A helical minibinder for a methyltransferase DNA-binding domain

A surface rich in arginine and lysine poses an awkward chemical problem. Its charges are comfortable in water, so a binder must repay the cost of covering them while also fitting the aromatic rings and exposed backbone between them. The target here, a methylated-DNA-[protein]-cysteine S-methyltransferase DNA binding domain-containing protein from Acidobacteriota, presents such a surface. All structures and binding outcomes below are computed predictions, not laboratory measurements.

Target sequence: MPTEPAAHKTVMRKRILAAIRTIPYGKVSTYGAIGRAAGFPGAARQVAWTLHRSFGLPWHRVVGAGGEIKLRGDSAIEQRLRLEAEGVTFSGRRVDMRRHEFKVPRTGATRKSKGRRKRTKRPPTSVRD

Starting binder sequence: QDYKNMSEKEMKKEISFIIDLFKNGNPSKKEVKKYGEIFDNIVYNHPESDFVKEQSEKHDEVEDKYIDIIIEMEQEEEQ

Folding the sequences together gives this model.
Amino acid sequence: MPTEPAAHKTVMRKRILAAIRTIPYGKVSTYGAIGRAAGFPGAARQVAWTLHRSFGLPWHRVVGAGGEIKLRGDSAIEQRLRLEAEGVTFSGRRVDMRRHEFKVPRTGATRKSKGRRKRTKRPPTSVRD
Amino acid sequence: QDYKNMSEKEMKKEISFIIDLFKNGNPSKKEVKKYGEIFDNIVYNHPESDFVKEQSEKHDEVEDKYIDIIIEMEQEEEQ
């Protein structure tokens, strides 16, 4: 039987990937915001790990808090160039987040609890994105 | 298992330690991995705690400092 962390990490990674795919052309989101939108606040580290182990994602649209590029070396240069090609503007080394931040929709969330039965008779189940 | 039965006092103590370590300390790569996973497990097992929710949002900004290290560790594991 997988421990709760192992099975949980598989669901978490899938939701993180789905959230990243929602970021439109010319927009960015932060590692932390992606984790929160996927239902896992405090998971910025896991977002980074998942993103940079995966292929075919708009990785360049994911930035650090305040629009900071967290990649180093040639990858940082490539990220900036890709973002600029999409019309994203920078103030110094940081993306202009007021203009370009995309608020990834939270999974099923409203001001009501996230609970698609999370706290009730059934265990929580990821049923979409 | 211990995370599910963690008391609120234990939870506050451990979360506060982790946030302080990341915010004010100089954690090694090993410590970033270890305490990041501990933090993740606490959050996963206490999703209804208002304290956990509040601290998780604060922690995202603090953990951001170490994302370059996290990327580096991922590349090392690939090799």

The binder has 79 residues and meets the target with its second and third helices. Each variant is made from the best design so far, called the parent sequence, and compared with it. Replacements are always in the binder, and residues of the target are identified as such.

The variant N41->L + Y44->S, in helix 2, is predicted to bind more weakly than the start. In the parent sequence, N41 only grazes target P5, while Y44 rests against target H8. The variant has no reliable pose. Losing the aromatic ring is a plausible cause, but the two replacements cannot be judged separately.

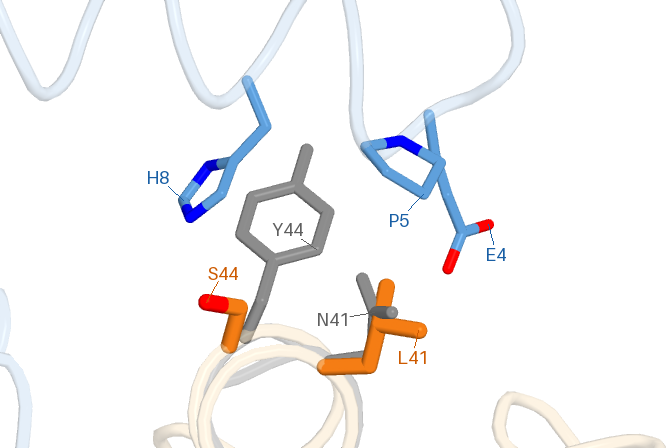
N41->L + Y44->S is laid onto the earlier pose near target E4, P5 and H8, with old side chains gray, new ones orange and target residues blue. Each close-up shows one of several predicted models, with close polar atoms joined by dashes; a bond that most other predictions lack is treated as absent in the text.

E63->P comes out behind in the prediction. The glutamate, in helix 3, lies against target R45, pairing with its charge and hydrogen bonding to its backbone. Proline has no charge and tends to break helices, and either property could explain why this variant cannot be placed with confidence.

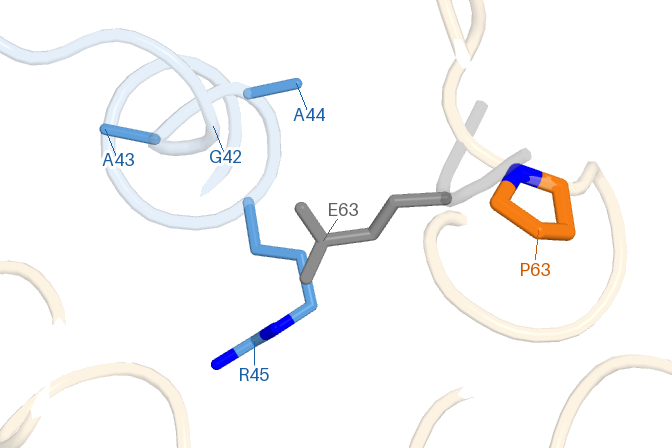
E63->P is shown beside target G42, A43, A44 and R45.

With E77->L, predicted binding is about the same. Neither side chain keeps a steady hold on the target from this spot near the end of helix 3. The pose shifts, bringing D40 against target R45 and V43 against target G42, but also K53 near the like charge of target R106. The parent sequence is retained.

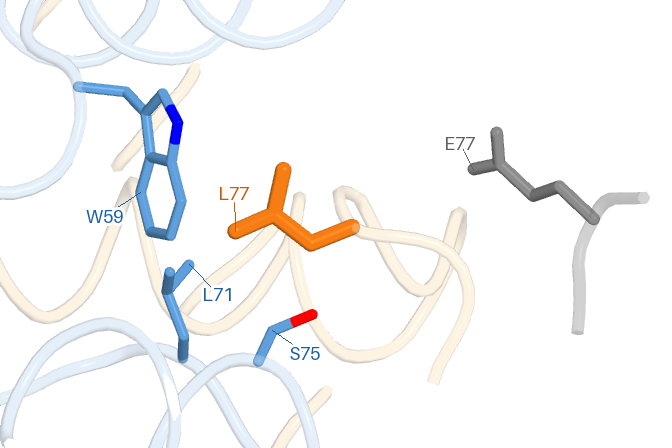
E77->L is shown with target W59, L71 and S75, the old binder laid onto the new pose.

K65->D + I71->L gives a poorer predicted binder. Both sit in helix 3, where K65 has no lasting target contact and I71 fits against target H52 and L71. No dependable pose emerges. Leucine's different branching may spoil that fit, or aspartate may weaken the helix.

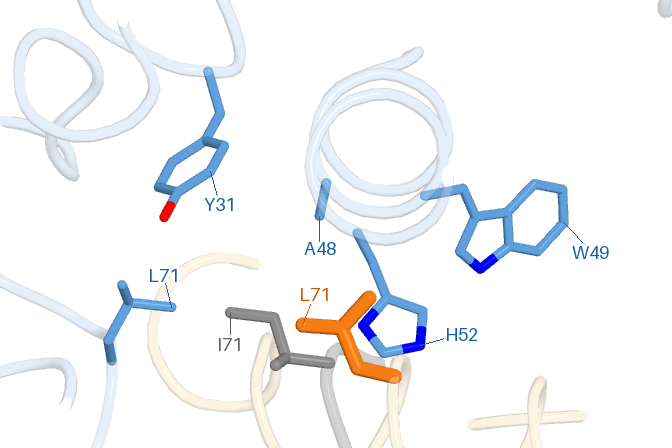
I71->L appears among target Y31, W49, H52 and L71.

E48->M is inferior by the score. This loop glutamate has no regular partner on the target, and the variant's placement is uncertain, so the contacts do not explain the loss.

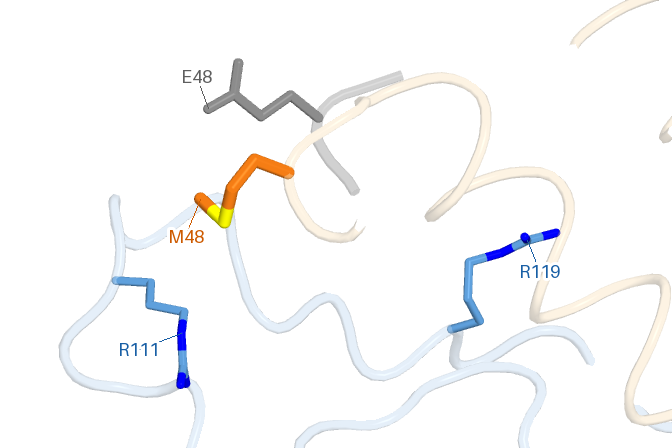
E48->M is drawn with target R111 and R119.

F39->Y + N45->E is predicted to bind more tightly and becomes the parent sequence. In helix 2, the ring at position 39 still lies on target G42, while position 45 trades a hydrogen bond to target E4 for a salt bridge with target R111. The pose shifts, and D40, V43 and Y44 gain packing against target R45, G42 and K9, respectively. The new charge pair or the added packing may be responsible, but neither replacement is tested alone.

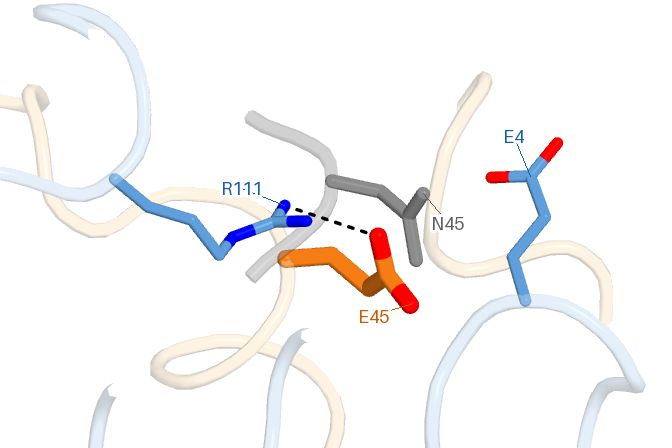
N45->E is shown with target E4 and R111.

For D60->W + I70->Y, predicted binding is weaker. In helix 3 of the parent sequence, D60 forms a salt bridge with target R36, and I70 nestles against target R45 and W49. The variant yields no trustworthy pose. It removes a complementary charge and adds bulky rings, so lost attraction and crowding are both reasonable suspects.

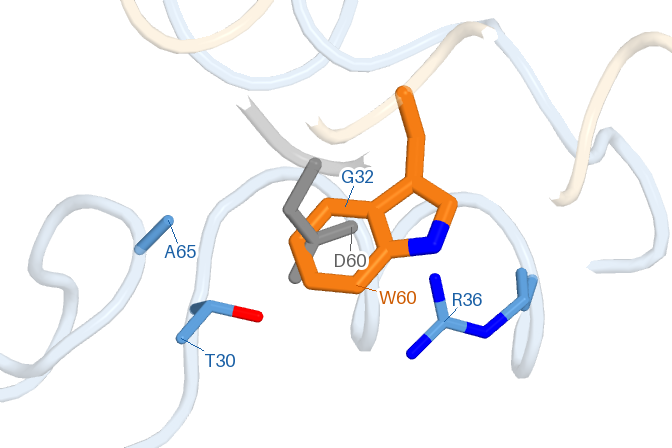
D60->W appears with target T30, G32, R36 and A65.

Y44->D + Q75->E comes out about level and is not kept. Y44 touches target H8, K9 and M12; aspartate stays against that histidine and forms a salt bridge with the lysine. In helix 3, position 75 remains against target R72 but loses its hydrogen bonding there. Elsewhere, D60 reaches target A65 and E63 bonds to the backbone of target A44. Gains and losses may roughly cancel.

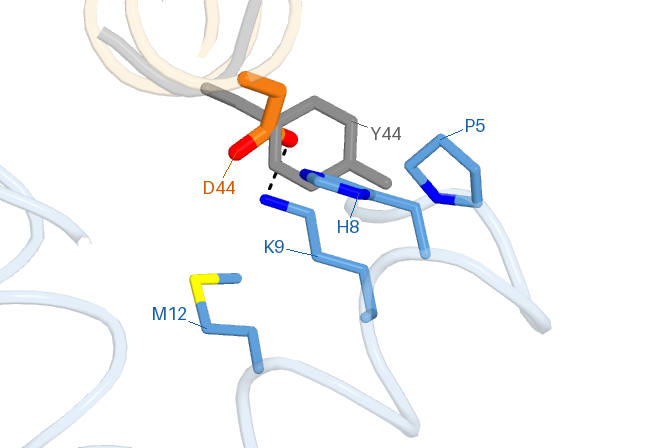
Y44->D is drawn beside target P5, H8, K9 and M12.

E78->G leaves predicted binding essentially unchanged, and the parent sequence stays. The glutamate at the tip of helix 3 merely brushes target H52, and glycine has no persistent contact. Q75 also loses its hydrogen bond to the backbone of target R72, suggesting that this edge of the interface contributes little in the current pose.

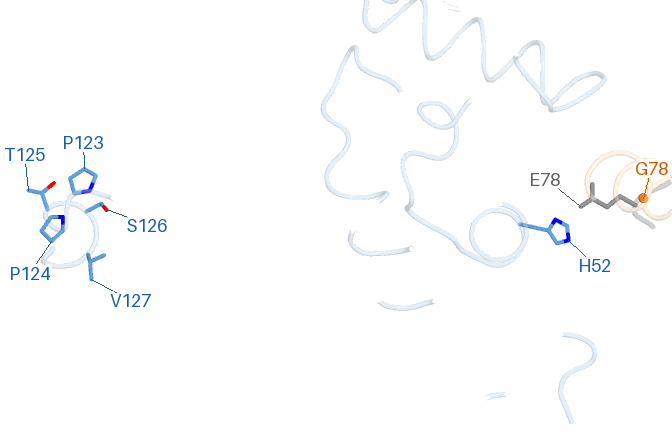
E78->G is shown with target H52 and the target segment from P123 to V127.

Y44->D + D60->V falls behind in the prediction. It removes both the ring lying on target H8, K9 and M12 and the acid paired with target R36, and no reliable pose results. Because Y44->D is tolerated alongside Q75->E in this same parent sequence, suspicion falls on losing D60, though that remains an inference.

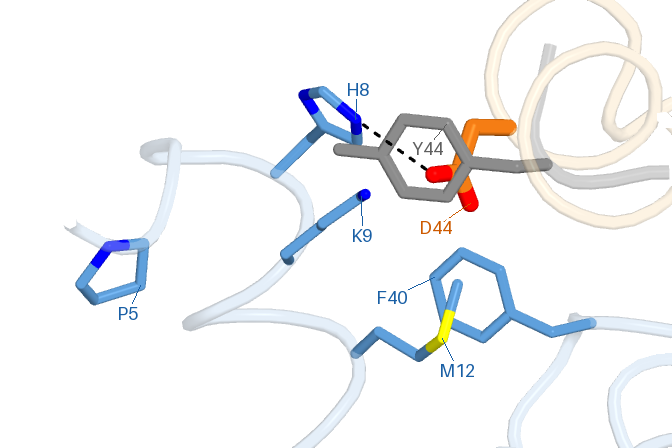
Y44->D appears with target H8, K9, M12 and F40.

V43->A + E74->M comes out ahead in the prediction, and both replacements are carried forward. The smaller alanine in helix 2 still touches target G42. In helix 3, methionine keeps the glutamate's contact with target H52 and also reaches target W49; a flexible, nonpolar chain plausibly suits these rings better than a carboxylate does. Elsewhere, D68 gains a salt bridge with target R72, D60 meets target A65 and E63 bonds to the backbone of target A44, while I67 leaves target A48. The credit belongs to the pair.

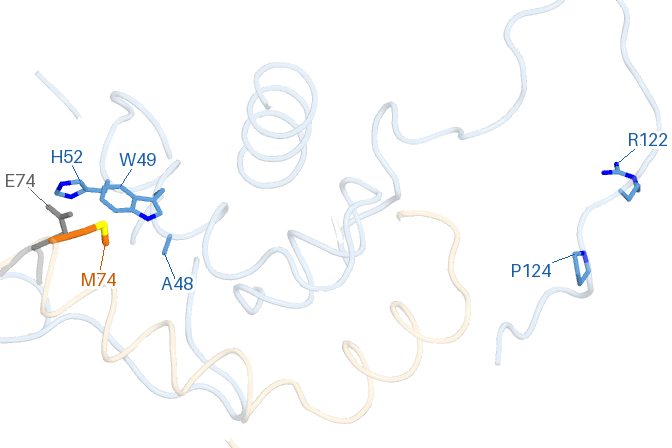
E74->M is shown near target A48, W49 and H52.

Applied to this new parent sequence, Y44->D + Q75->E is predicted to bind more weakly. Y44 now lies against target K9, M12 and F40, whereas aspartate only touches and hydrogen bonds to target H8. Position 75 loses its bond to the backbone of target R72, although E77 gains one to target H52. This time no salt bridge with target K9 offsets the missing ring, which may be why the same replacements fare differently in a different background.

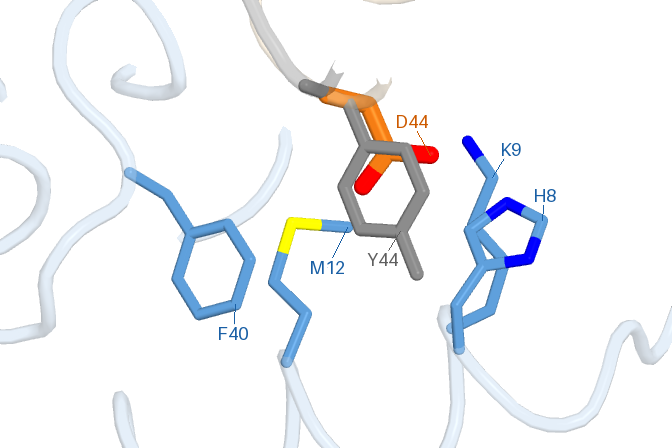
Y44->D is drawn among target H8, K9, M12 and F40.

Y44->D + D64->E is a far poorer predicted binder. Position 44 again gives up target K9, M12 and F40 for target H8. In helix 3, E64 keeps the interactions of D64, including a hydrogen bond to the backbone of target A65 and a salt bridge with target K70. However, S56 loses packing on target R36, and D60 and E63 lose hydrogen bonds to target T30 and A44, respectively. The longer acid may preserve its own contacts by displacing its neighbours, but its effect is not isolated.

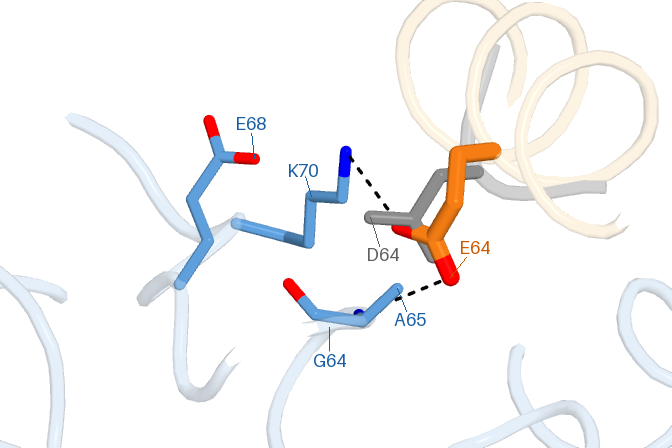
D64->E appears beside target G64, A65, E68 and K70.

Predicted binding is weaker for V52->A + E57->V. These helix 3 residues originally touch target P41 and R36, respectively, and neither replacement maintains a contact. The pose shifts, forming some new packing but separating K53 from target P41 and breaking a backbone hydrogen bond between S56 and target R36. The shorter side chains may leave this end of the helix poorly supported.

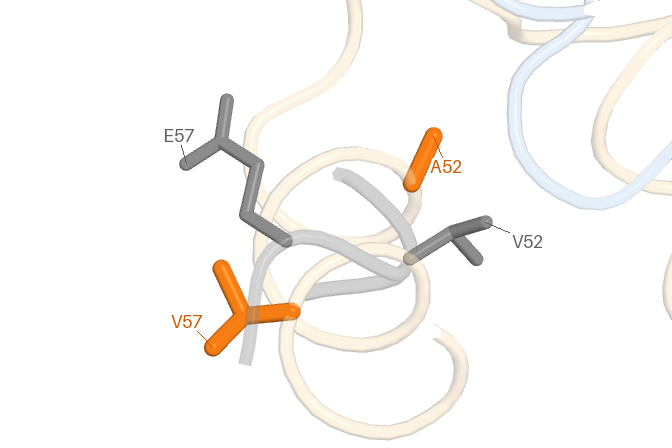
V52->A + E57->V is shown with the old binder laid onto the new pose and no target residue near enough to draw.

Y39->F + S56->R comes out far behind in the prediction. S56, in helix 3, tucks against target R36 and P41, hydrogen bonding to that arginine and to the backbone of target G42. R56 instead lies on target F40 and P41 and bonds to the proline's backbone. F39 scarcely reaches target G42, and A43, V52 and K53 lose packing on the same target loop. A large cation probably fits poorly beside target R36, although the lost tyrosine hydroxyl may also matter.

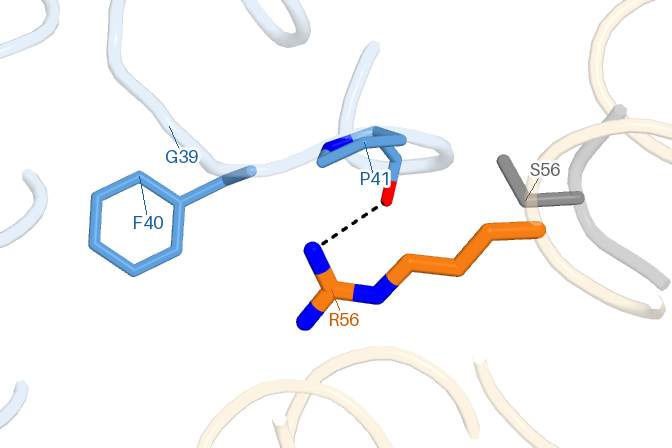
S56->R is drawn with target G39, F40 and P41, the old binder laid onto the new pose.

By the score, D64->V + D68->W is inferior. In the parent sequence, both helix 3 acids pair with target K70, D68 also pairs with target R72, and D64 bonds to the backbone of target A65. The variant adopts a different pose, with valine against target Y31, A44 and K70 and tryptophan across a broad patch including target Y31, A48, H52 and L71. That extensive packing apparently fails to repay the lost polar interactions.

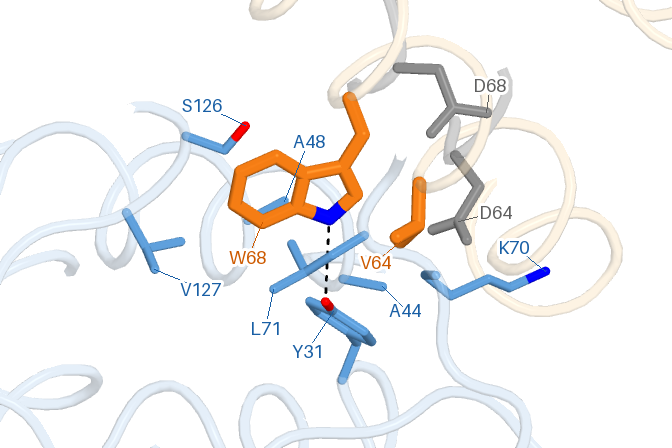
D64->V + D68->W is shown near target Y31, A44, A48, K70 and L71, the old binder laid onto the new pose.

D50->N + S56->Q is predicted to bind far more weakly. Position 50, in helix 3, has no stable target contact before or after. Glutamine at 56 keeps only the packing on target P41, losing the serine's hydrogen bonds to target R36 and G42. As the pose shifts, A43, Y44 and K53 part from target G42, M12 and P41, respectively. Both variants that enlarge S56 fare very badly, suggesting limited room there, though each carries another replacement.

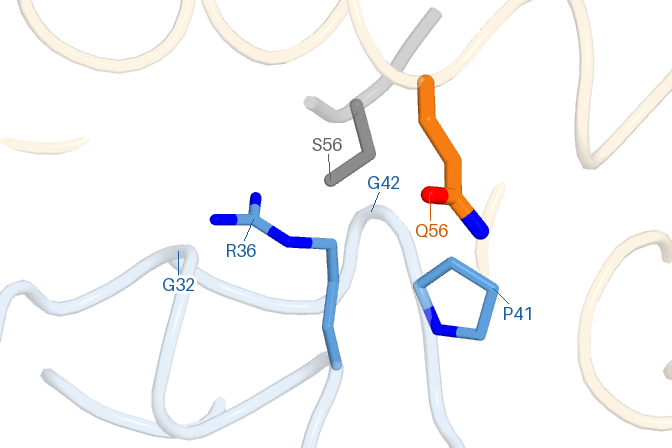
S56->Q appears with target G32, R36, P41 and G42.

I67->R is a far better predicted binder and becomes the parent sequence. From helix 3, arginine touches the same target residues as isoleucine: Y31, A44 and K70. The pose shifts, so that E57 forms a salt bridge with target R36 and D60 meets target G32. Meanwhile, A43, V52 and K53 lose packing on target G42 or P41, and K33 nears the like charge of target R45. Arginine's long stem may preserve the packing while allowing the helix to settle differently, but the contacts do not fully explain so large a gain.

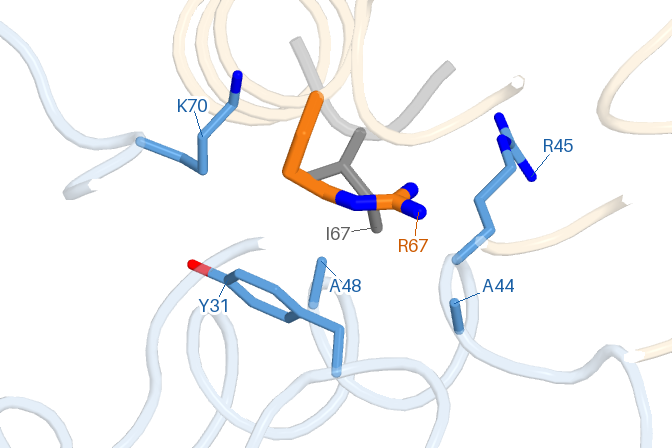
I67->R is drawn among target Y31, A44, R45, A48 and K70.

The best design overall carries F39->Y + V43->A + N45->E + I67->R + E74->M. Its predicted binding is far stronger than that of the start, and its interface is modelled with confidence.

Final binder sequence: QDYKNMSEKEMKKEISFIIDLFKNGNPSKKEVKKYGEIYDNIAYEHPESDFVKEQSEKHDEVEDKYRDIIIEMMQEEEQ

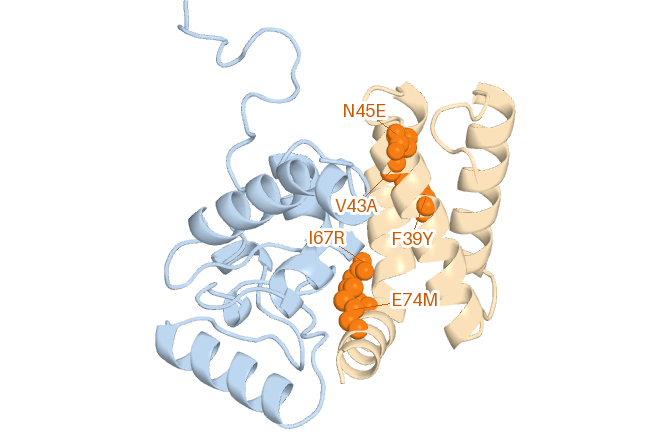
The whole final complex shows the target in pale blue and the binder in pale orange, with side chains that differ from the start as orange spheres.

The predictions favor a binder whose third helix offers acids to the target's basic residues: E57 and D60 for target R36, D64 for target K70, and D68 and E72 for target R72. Helix 2 adds E37 and D40 opposite target R45. Charge matching is not the whole story, however, since arginine at 67 is the only replacement shown to improve predicted binding on its own.

Between the charges, the favored packing comes from tyrosine at 39 on target G42, tyrosine at 44 on target H8, K9 and M12, isoleucines at 70 and 71, and methionine at 74 against target W49 and H52. Position 56, beside target P41, appears to need a small residue such as serine, while positions 77 and 78 tolerate the replacements tried. With the caution that most evidence comes from paired replacements, the predictions argue against proline within helix 3, larger side chains at 56, lengthening D64, removing the ring at 44, and trading the acids at 60, 64 and 68 for hydrophobic groups.